The target is a DUF2442 domain-containing protein from *Parabacteroides goldsteinii*, and the binder is an antibody Fv with a heavy and a light chain, each numbered sequentially from its own first residue.

Target sequence: MILLVTSAEYLGKYSLLCTFNNGEKRKVDLTPLLEYPAYKELADEKEFIRYGVDGTVFWANGADIAPEYLLEHGVEC

Starting design: VH: QVQLQQSGPGLVKPSQTLSLTCTVAGGSISEDGYGWSWIRQPAGKGLEWIGRIDYDGYTSYNPSLKSRVTISVDTSKNQFSLRLSSVTAEDTAVYYCARTPRRYSPSLKGSYVWGKGTTVTVSS VL: AIRMTQSPSSLSASVGDRVTITCQASQDVVDFLNWYQQKPGKAPKLLIYVADELQTGVPSRFSGSGFGTDFTFTISSLQPEDIATYYCQQGRQRPLTFGQGTKLEIK

This is the structural model for those sequences.
Amino acid sequence: MILLVTSAEYLGKYSLLCTFNNGEKRKVDLTPLLEYPAYKELADEKEFIRYGVDGTVFWANGADIAPEYLLEHGVEC
Amino acid sequence: QVQLQQSGPGLVKPSQTLSLTCTVAGGSISEDGYGWSWIRQPAGKGLEWIGRIDYDGYTSYNPSLKSRVTISVDTSKNQFSLRLSSVTAEDTAVYYCARTPRRYSPSLKGSYVWGKGTTVTVSS
Amino acid sequence: AIRMTQSPSSLSASVGDRVTITCQASQDVVDFLNWYQQKPGKAPKLLIYVADELQTGVPSRFSGSGFGTDFTFTISSLQPEDIATYYCQQGRQRPLTFGQGTKLEIK
């Protein structure tokens, strides 16, 4: 089964509650990624909230993030 | 530029499987960043998204049709296909294939391409 | 699934009129909202991408606006060739869903 994000809820402070197609959930703090060039524009919270879910989390600026990263670096809840 | 050429029968009997094919011309079905979608429209009614297969092989189906639908790719023929099983009169519609961005992206805003449609009638 | 509701369902207007169609999402779609034009017997054509971005080759009389749940599509001066049904469609999450359509006719 290919791992996918099925929903994502913004929790504030650059954190997302992600639900996966395997039934798992994770609270993921994405602040560490904001220093990298691909994600630095998302440090503006107005840009961070412009996200959708289509197999994974993606942003209006074209950035996305692997579901595996979100599962691995998130906290179970 | 990319064009989509649809083929398949226009008449299908109830309980049978509807099978349609869309051939990609002027581009590759494996090109990064695109999804290959099926959408239908009953006569005089609105548009219903059936599903999509992405360039990386991931499939996504409308939950209302999920148990009856399969979308597949044949990369050697540069084609993607729709199979909808156990059809009824409610499945009578014009069926469109489309290339769409897999996601919203500024670089892909001009990437929407639609086939001309195939009218499918489900009737005994 | 996110429901998309368009208003009005149908509309008659004269050439030169300003035409406005609204689209309301049942939950937040940010600006991931497209507008399509479908002329009789033809496939839909994308006019507006991400709420307000005009596709290449689309006349400037067409425009869109909105964010979150409430969106507006406008034709600033209606032309005879604009007879069509117009659809909004959200792309924030699967399944992708369309509004029910607005049929536009010329008086």

Every structure and every verdict on binding described here is computed, not measured.

## Candidate 1: light L96W

The first change is made to the starting design, which serves as the parent until something is predicted to beat it. Light Leu96 sits in CDR-L3 and has no steady contact with the target. L96W puts a much larger aromatic side chain in its place.

Predicted binding is essentially unchanged, so the starting design remains the parent. Trp96 only grazes the target's Asp54. A likely reason for the flat result is that an acidic residue, touched this lightly, offers little to an indole ring.

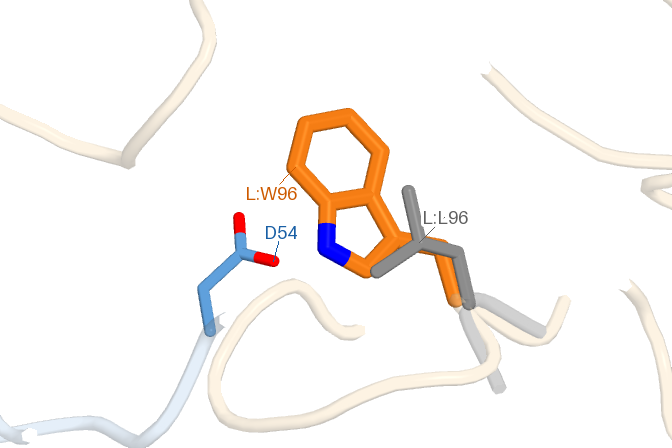
Close-up of light L96W near the target's Asp54, with the old side chain in gray, the new one in orange and the target's residue in blue. Each close-up shows one of several predicted models, with close polar atoms joined by dashes; only those that persist from model to model count as bonds in the text.

## Candidate 2: heavy S107G

Heavy Ser107 lies in CDR-H3, the longest loop of the binder, and makes no steady contact with the target. S107G removes its small polar side chain and leaves only a hydrogen.

This candidate is predicted to bind far more tightly, and it becomes the new parent. Yet Gly107 touches nothing on the target either, and two light-chain contacts disappear from the model: Phe32 with the target's Gly52, and Arg94 with its Asp54. The contacts therefore don't explain the gain. Glycine does allow a loop more backbone freedom, but nothing here shows that this is the cause.

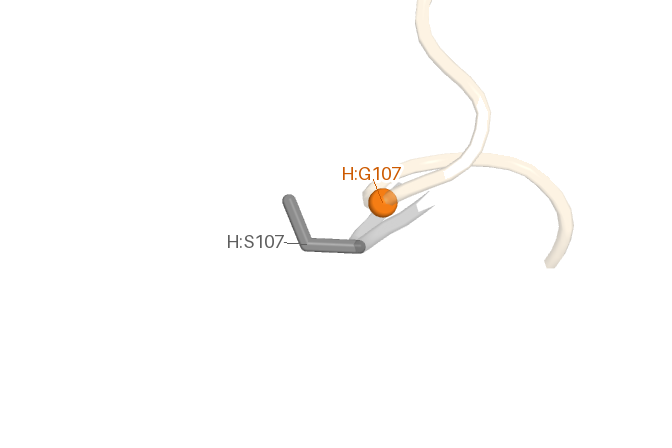
Close-up of heavy S107G, with the old binder laid onto the new pose and no target residue close enough to be drawn.

## Candidate 3: heavy S105R

Two residues earlier in the same loop, heavy Ser105 lightly touches the target's Ala60. S105R replaces this short, neutral side chain with a long, positively charged one.

The change is expected to reduce affinity, by a plain margin, and the parent stays as it was. In the model Arg105 has only a glancing contact with the target's Gly62. Probably the charge goes to waste here, since the arginine finds no acidic partner.

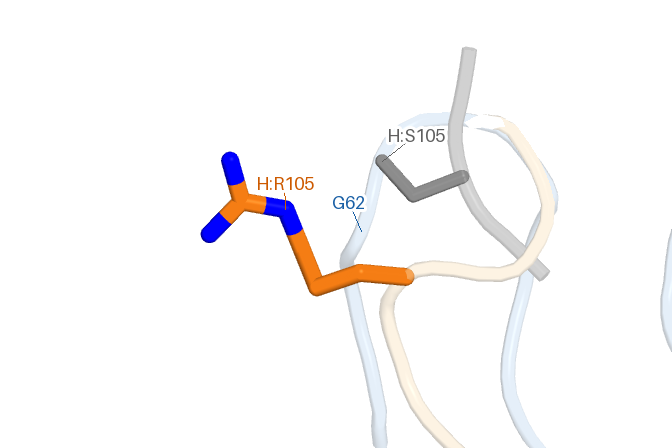
Close-up of heavy S105R beside the target's Gly62, with the old binder laid onto the new pose.

## Candidate 4: heavy Y104K, heavy S111F and light L96W

Three changes arrive together. Heavy Tyr104, in CDR-H3, rests against the target's Phe58. Heavy Ser111, further along that loop, has no steady contact, and neither does light Leu96. Y104K trades an aromatic ring for a positive charge, while S111F and L96W both add aromatic bulk.

Predicted binding is stronger, and all three changes are carried forward in a new parent. Lys104 now lies against the target's Asp64, a pairing of opposite charges that plausibly helps. Trp96 settles against the target's Asp54, where light Arg94 also regains a contact, and light Phe32 and Arg92 both reach Gly52. Phe111 touches nothing, and heavy Pro106 loses Ala60. L96W made no difference alone in the starting design, but the three changes aren't separated in this parent, so the credit stays shared.

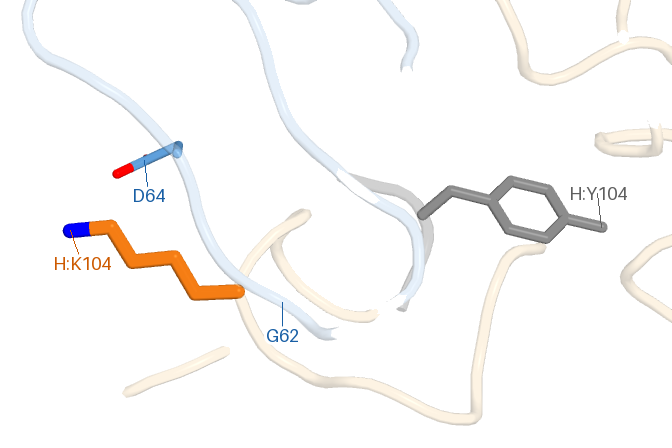
Close-up of heavy Y104K near the target's Gly62 and Asp64, with the old binder laid onto the new pose.

## Candidate 5: light F32V

Light Phe32, in CDR-L1, is one of the busiest residues in the parent. Its ring lies against the target's Arg50, Tyr51, Gly52, Phe58 and Ala60. F32V keeps the side chain hydrophobic but makes it much smaller and removes the ring.

The candidate is predicted to bind far more weakly, and the parent is kept. The model no longer settles on a trustworthy placement of the binder, so no new contacts can be read for Val32. The likely reason is size: valine is too small to cover the five residues that the phenylalanine spans.

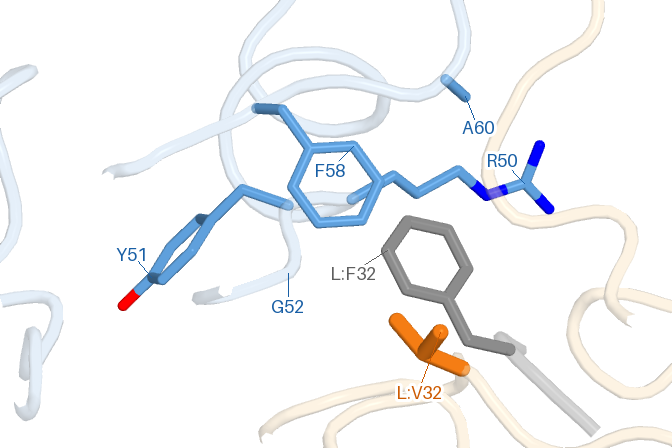
Close-up of light F32V among the target's Arg50, Tyr51, Gly52, Phe58 and Ala60.

## Candidate 6: heavy S105R

S105R returns, now in a parent that carries Lys104, Phe111 and Trp96. In this setting heavy Ser105 has no steady contact with the target.

This time predicted affinity is about level with the parent, which stays in place. Arg105 forms a salt bridge with the target's Asp64 and lies against Asp54 and Phe58, but heavy Arg103 gives up its own salt bridge with Asp64. One arginine seems to have replaced another at the same acidic partner, which would leave little net gain.

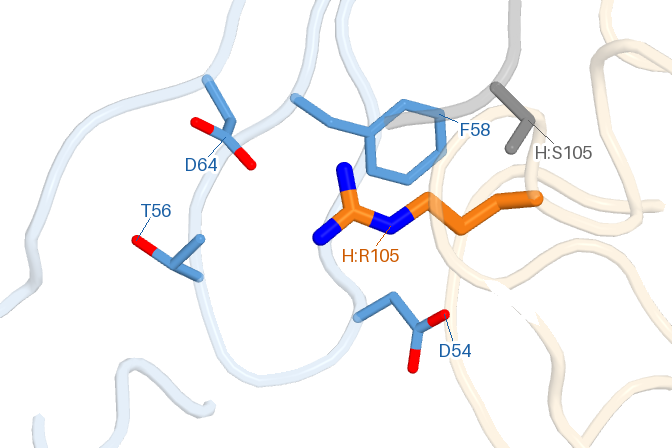
Close-up of heavy S105R near the target's Asp54, Thr56, Phe58 and Asp64, with the old binder laid onto the new pose.

## Candidate 7: heavy D54Y, heavy Y55D and heavy S105R

S105R is now joined by two changes in CDR-H2. D54Y and Y55D swap the order of an acidic and an aromatic residue at neighboring heavy positions. None of the three original residues has a steady contact with the target.

The trio is expected to enhance affinity, plainly though not dramatically, and it becomes the parent. Arg105 takes a new position, where its side chain hydrogen-bonds to the backbone of the target's Ala60 and Asn61 and rests against Ala60 and Gly62. Heavy Pro106 gains Asp54 and Phe58, and light Gln93 gains Ser7, while heavy Arg103 loses Asp64 and light Arg92 loses Gly52. Tyr54 merely brushes the target's Asp54, and Asp55 touches nothing. Since S105R alone was neutral in the same parent, the gain needs at least one of the CDR-H2 changes, though the contacts don't show how they act.

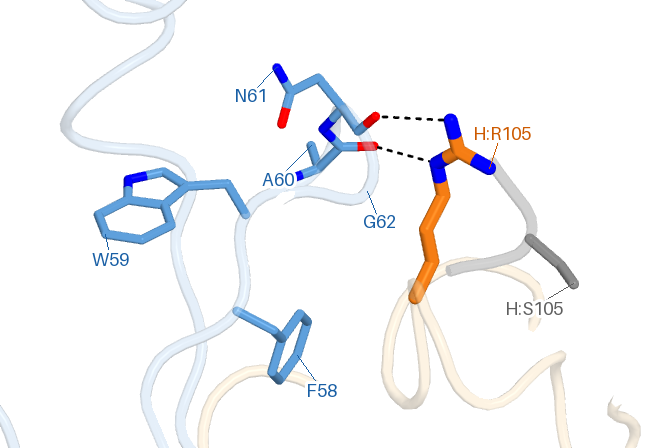
Close-up of heavy S105R near the target's Phe58, Trp59, Ala60, Asn61 and Gly62, with the old binder laid onto the new pose.

## Candidate 8: heavy R105S, heavy G107D and light D31P

R105S would give up the hydrogen bonds to Ala60 and Asn61. G107D adds an acidic side chain where heavy Gly107 just grazes the target's Phe58. Light Asp31, in CDR-L1, forms a salt bridge with the target's Arg50, and D31P replaces it with a rigid, uncharged residue.

Predicted binding is far weaker, and the parent is retained. Ser105 and Asp107 have no steady contact, while Pro31 leans on Ala60 instead of Arg50. Light Phe32 also loses Arg50 and Gly52, though it picks up Trp59. Losing the charge pair with Arg50 may well contribute, but this candidate can't divide the blame among its three changes.

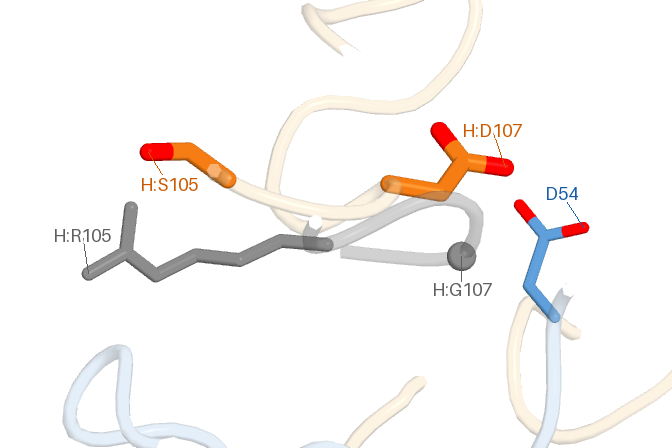
Close-up of heavy R105S and heavy G107D near the target's Asp54, with the old binder laid onto the new pose.

## Candidate 9: heavy P106L, light D31E and light F32Y

These substitutions are gentler on paper. Heavy Pro106, which rests on the target's Asp54 and Phe58, becomes a more flexible leucine. D31E keeps the negative charge that faces Arg50 but lengthens the side chain. F32Y keeps the aromatic ring that covers Arg50, Tyr51, Gly52, Phe58 and Ala60, and adds a hydroxyl.

The combination is predicted to bind much more weakly, so the parent holds. The binder has no reliable placement in the model, and none of the three new residues can be assigned contacts. Any of them could be responsible. At most, the result hints that similar chemistry isn't automatically a safe replacement here.

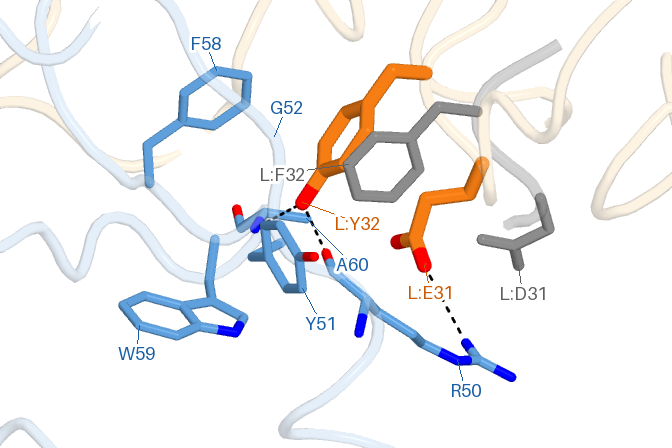
Close-up of light F32Y and light D31E near the target's Arg50, Tyr51, Gly52, Phe58, Trp59 and Ala60.

## Candidate 10: light R92Y

Light Arg92, in CDR-L3, is closely engaged with the target's Tyr51: its side chain hydrogen-bonds to that residue's backbone, and there is a further hydrogen bond to Tyr51 itself. The backbone of Arg92 also pairs with that of Val53. R92Y exchanges the long, charged side chain for an aromatic one.

A large loss of affinity is predicted, and the parent is unchanged. No dependable pose emerges, so the contacts of Tyr92 are unknown. A reasonable inference is that tyrosine, with a single hydroxyl, can't replace the hydrogen bonding of arginine at Tyr51.

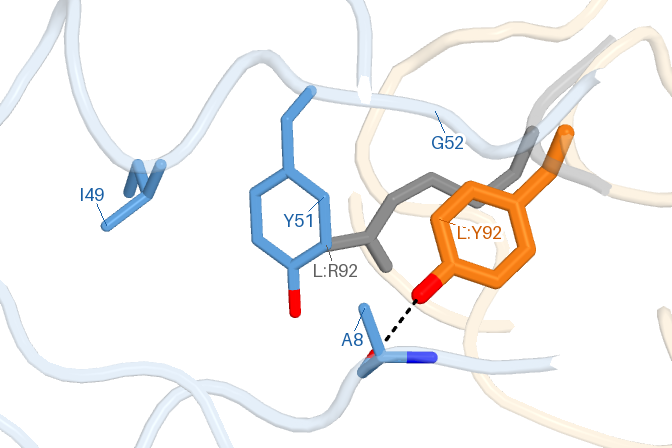
Close-up of light R92Y near the target's Ala8, Ile49, Tyr51 and Gly52.

## Candidate 11: heavy Y58H

Heavy Tyr58, in CDR-H2, has a faint contact with the target's Leu4 at the edge of the interface. Y58H substitutes a smaller, more polar ring.

Predicted affinity hardly moves, and the parent carries on. His58 has no steady contact with the target. The simplest reading is that the tyrosine was contributing little, so little is lost with it.

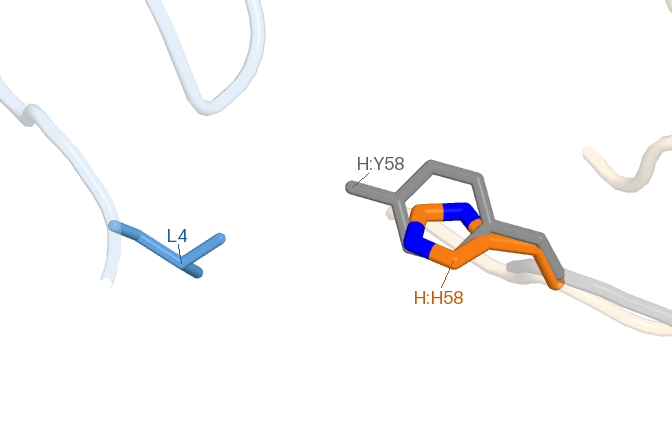
Close-up of heavy Y58H near the target's Leu4.

## Candidate 12: heavy G107R

Heavy Gly107, which slightly touches the target's Phe58, is changed again. G107R puts a long, positively charged side chain at this position in CDR-H3.

The candidate is predicted to bind about as well as the parent, which is kept. Arg107 finds no steady contact, and its neighbor Arg105 loses both backbone hydrogen bonds, to Ala60 and Asn61, as well as its contact with Gly62. As the prediction doesn't suffer, those hydrogen bonds are probably not essential.

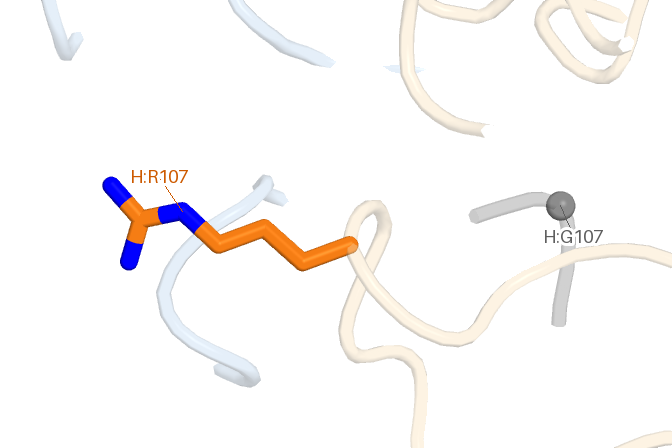
Close-up of heavy G107R, with the old binder laid onto the new pose and no target residue close enough to be drawn.

## Candidate 13: light D31P

D31P now appears without companions. In the parent, light Asp31 lies against the target's Arg50 and forms a salt bridge with it.

Alone, the change is still expected to reduce affinity greatly, and the parent stands. Pro31 makes only light contact with Arg50 and Ala60. Light Phe32 moves off Arg50 and onto Trp59, and heavy Arg105 loses its hydrogen bonds to Ala60 and Asn61. The missing negative charge opposite Arg50 is the likeliest reason, although the rigidity of proline could also disturb the loop.

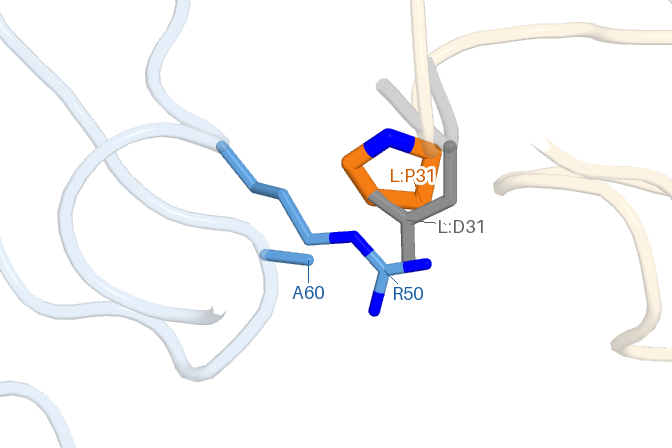
Close-up of light D31P near the target's Arg50 and Ala60, with the old binder laid onto the new pose.

## Candidate 14: heavy R105Y

Heavy Arg105 is tested by itself. Its side chain hydrogen-bonds to the backbone of Ala60 and Asn61 and rests against Ala60 and Gly62. R105Y replaces the charge with an aromatic ring.

No real difference in predicted binding results, and the parent remains. Tyr105 still covers Ala60 and Gly62, without the hydrogen bonds. Keeping that surface contact may be enough to hold the prediction level.

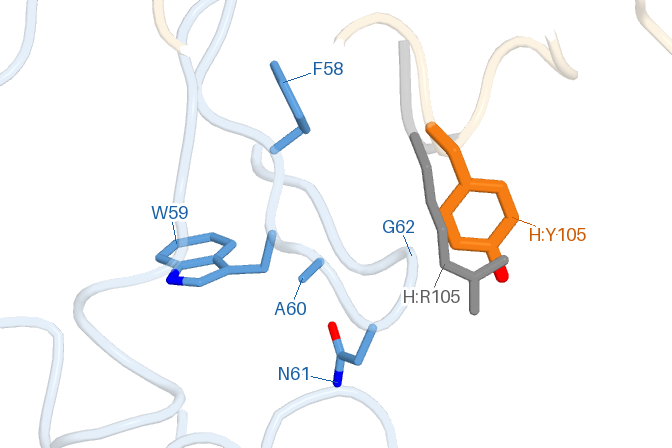
Close-up of heavy R105Y near the target's Phe58, Trp59, Ala60, Asn61 and Gly62.

## Candidate 15: heavy P106A, light D31F and light Q93F

P106A trims the heavy proline that touches Asp54 and Phe58. D31F replaces the acidic partner of the target's Arg50 with an aromatic residue. Q93F does the same to a polar CDR-L3 residue that rests on the target's Ser7.

This candidate is predicted to bind far more weakly, and the parent survives. The binder's position can't be modelled with confidence, so no new contacts are available. D31F removes the same negative charge as D31P and may be a major factor, but the other two changes can't be cleared.

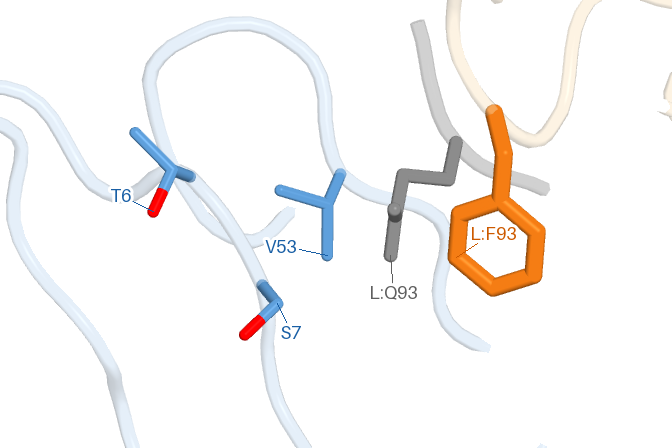
Close-up of light Q93F near the target's Thr6, Ser7 and Val53.

## Candidate 16: heavy G107M, light V30L and light F32Y

G107M adds a long hydrophobic side chain in CDR-H3. V30L slightly enlarges a CDR-L1 residue that skims the target's Ile49, Arg50 and Tyr51. F32Y again adds a hydroxyl to the ring that covers five target residues.

Predicted binding is much weaker, and the parent is not replaced. Met107 lies on Gly52 and Leu30 on Arg50. Tyr32 hydrogen-bonds to the backbone of Arg50 but keeps only that residue of the original five, a loss of coverage that may matter most. Heavy Arg105 loses its hydrogen bonds too, but G107R did the same at no predicted cost.

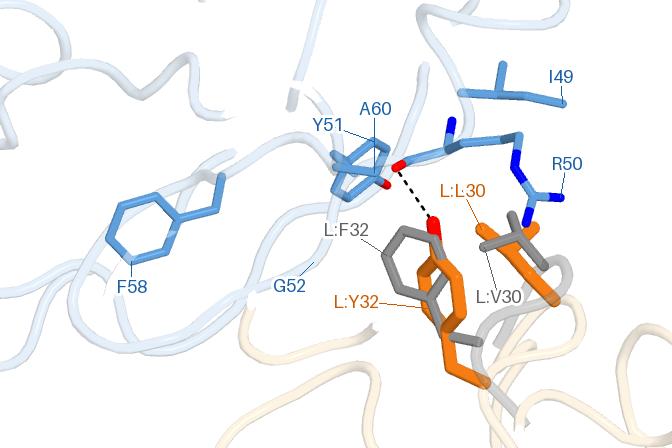
Close-up of light F32Y and light V30L near the target's Ile49, Arg50, Tyr51, Gly52, Phe58 and Ala60.

## What this target wants from a binder

The best design overall is candidate 7, which is predicted to bind far more tightly than the starting design.

Final design: VH: QVQLQQSGPGLVKPSQTLSLTCTVAGGSISEDGYGWSWIRQPAGKGLEWIGRIYDDGYTSYNPSLKSRVTISVDTSKNQFSLRLSSVTAEDTAVYYCARTPRRKRPGLKGFYVWGKGTTVTVSS VL: AIRMTQSPSSLSASVGDRVTITCQASQDVVDFLNWYQQKPGKAPKLLIYVADELQTGVPSRFSGSGFGTDFTFTISSLQPEDIATYYCQQGRQRPWTFGQGTKLEIK

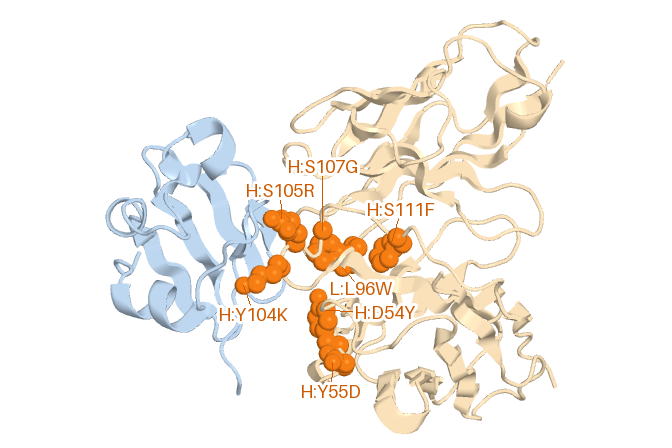
The whole final complex, with the target in pale blue, the binder in pale orange and the side chains that differ from the start as orange spheres.

The predictions favor a light chain that grips the strand around Arg50 to Val53. Position 32 needs a large aromatic side chain: valine fails alone, and tyrosine appears only in failing combinations, so phenylalanine is the safe choice. Position 31 favors aspartate opposite Arg50. Proline is costly by itself, while glutamate and phenylalanine remain unresolved. Position 92 favors arginine for its hydrogen bonds at Tyr51, and tyrosine is best avoided.

The target's Asp54 attracts positive charge. Heavy Arg52 and light Arg94 both form salt bridges with it in the final model, and since neither was varied, keeping them is a sensible inference, not a tested rule.

In CDR-H3, glycine at 107 is strongly favored over serine, for reasons the contacts don't reveal, though arginine is later tolerated. Position 105 accepts arginine or tyrosine over Ala60 and Gly62, but the value of arginine depends on its surroundings. Heavy Pro106 touches Asp54 and Phe58 and was replaced only in failing groups, so it merits caution. Heavy Lys104, Phe111 and light Trp96 helped as a set, as did the CDR-H2 swap with Arg105, and their separate shares are unknown. Heavy position 58, at the edge, appears free to vary.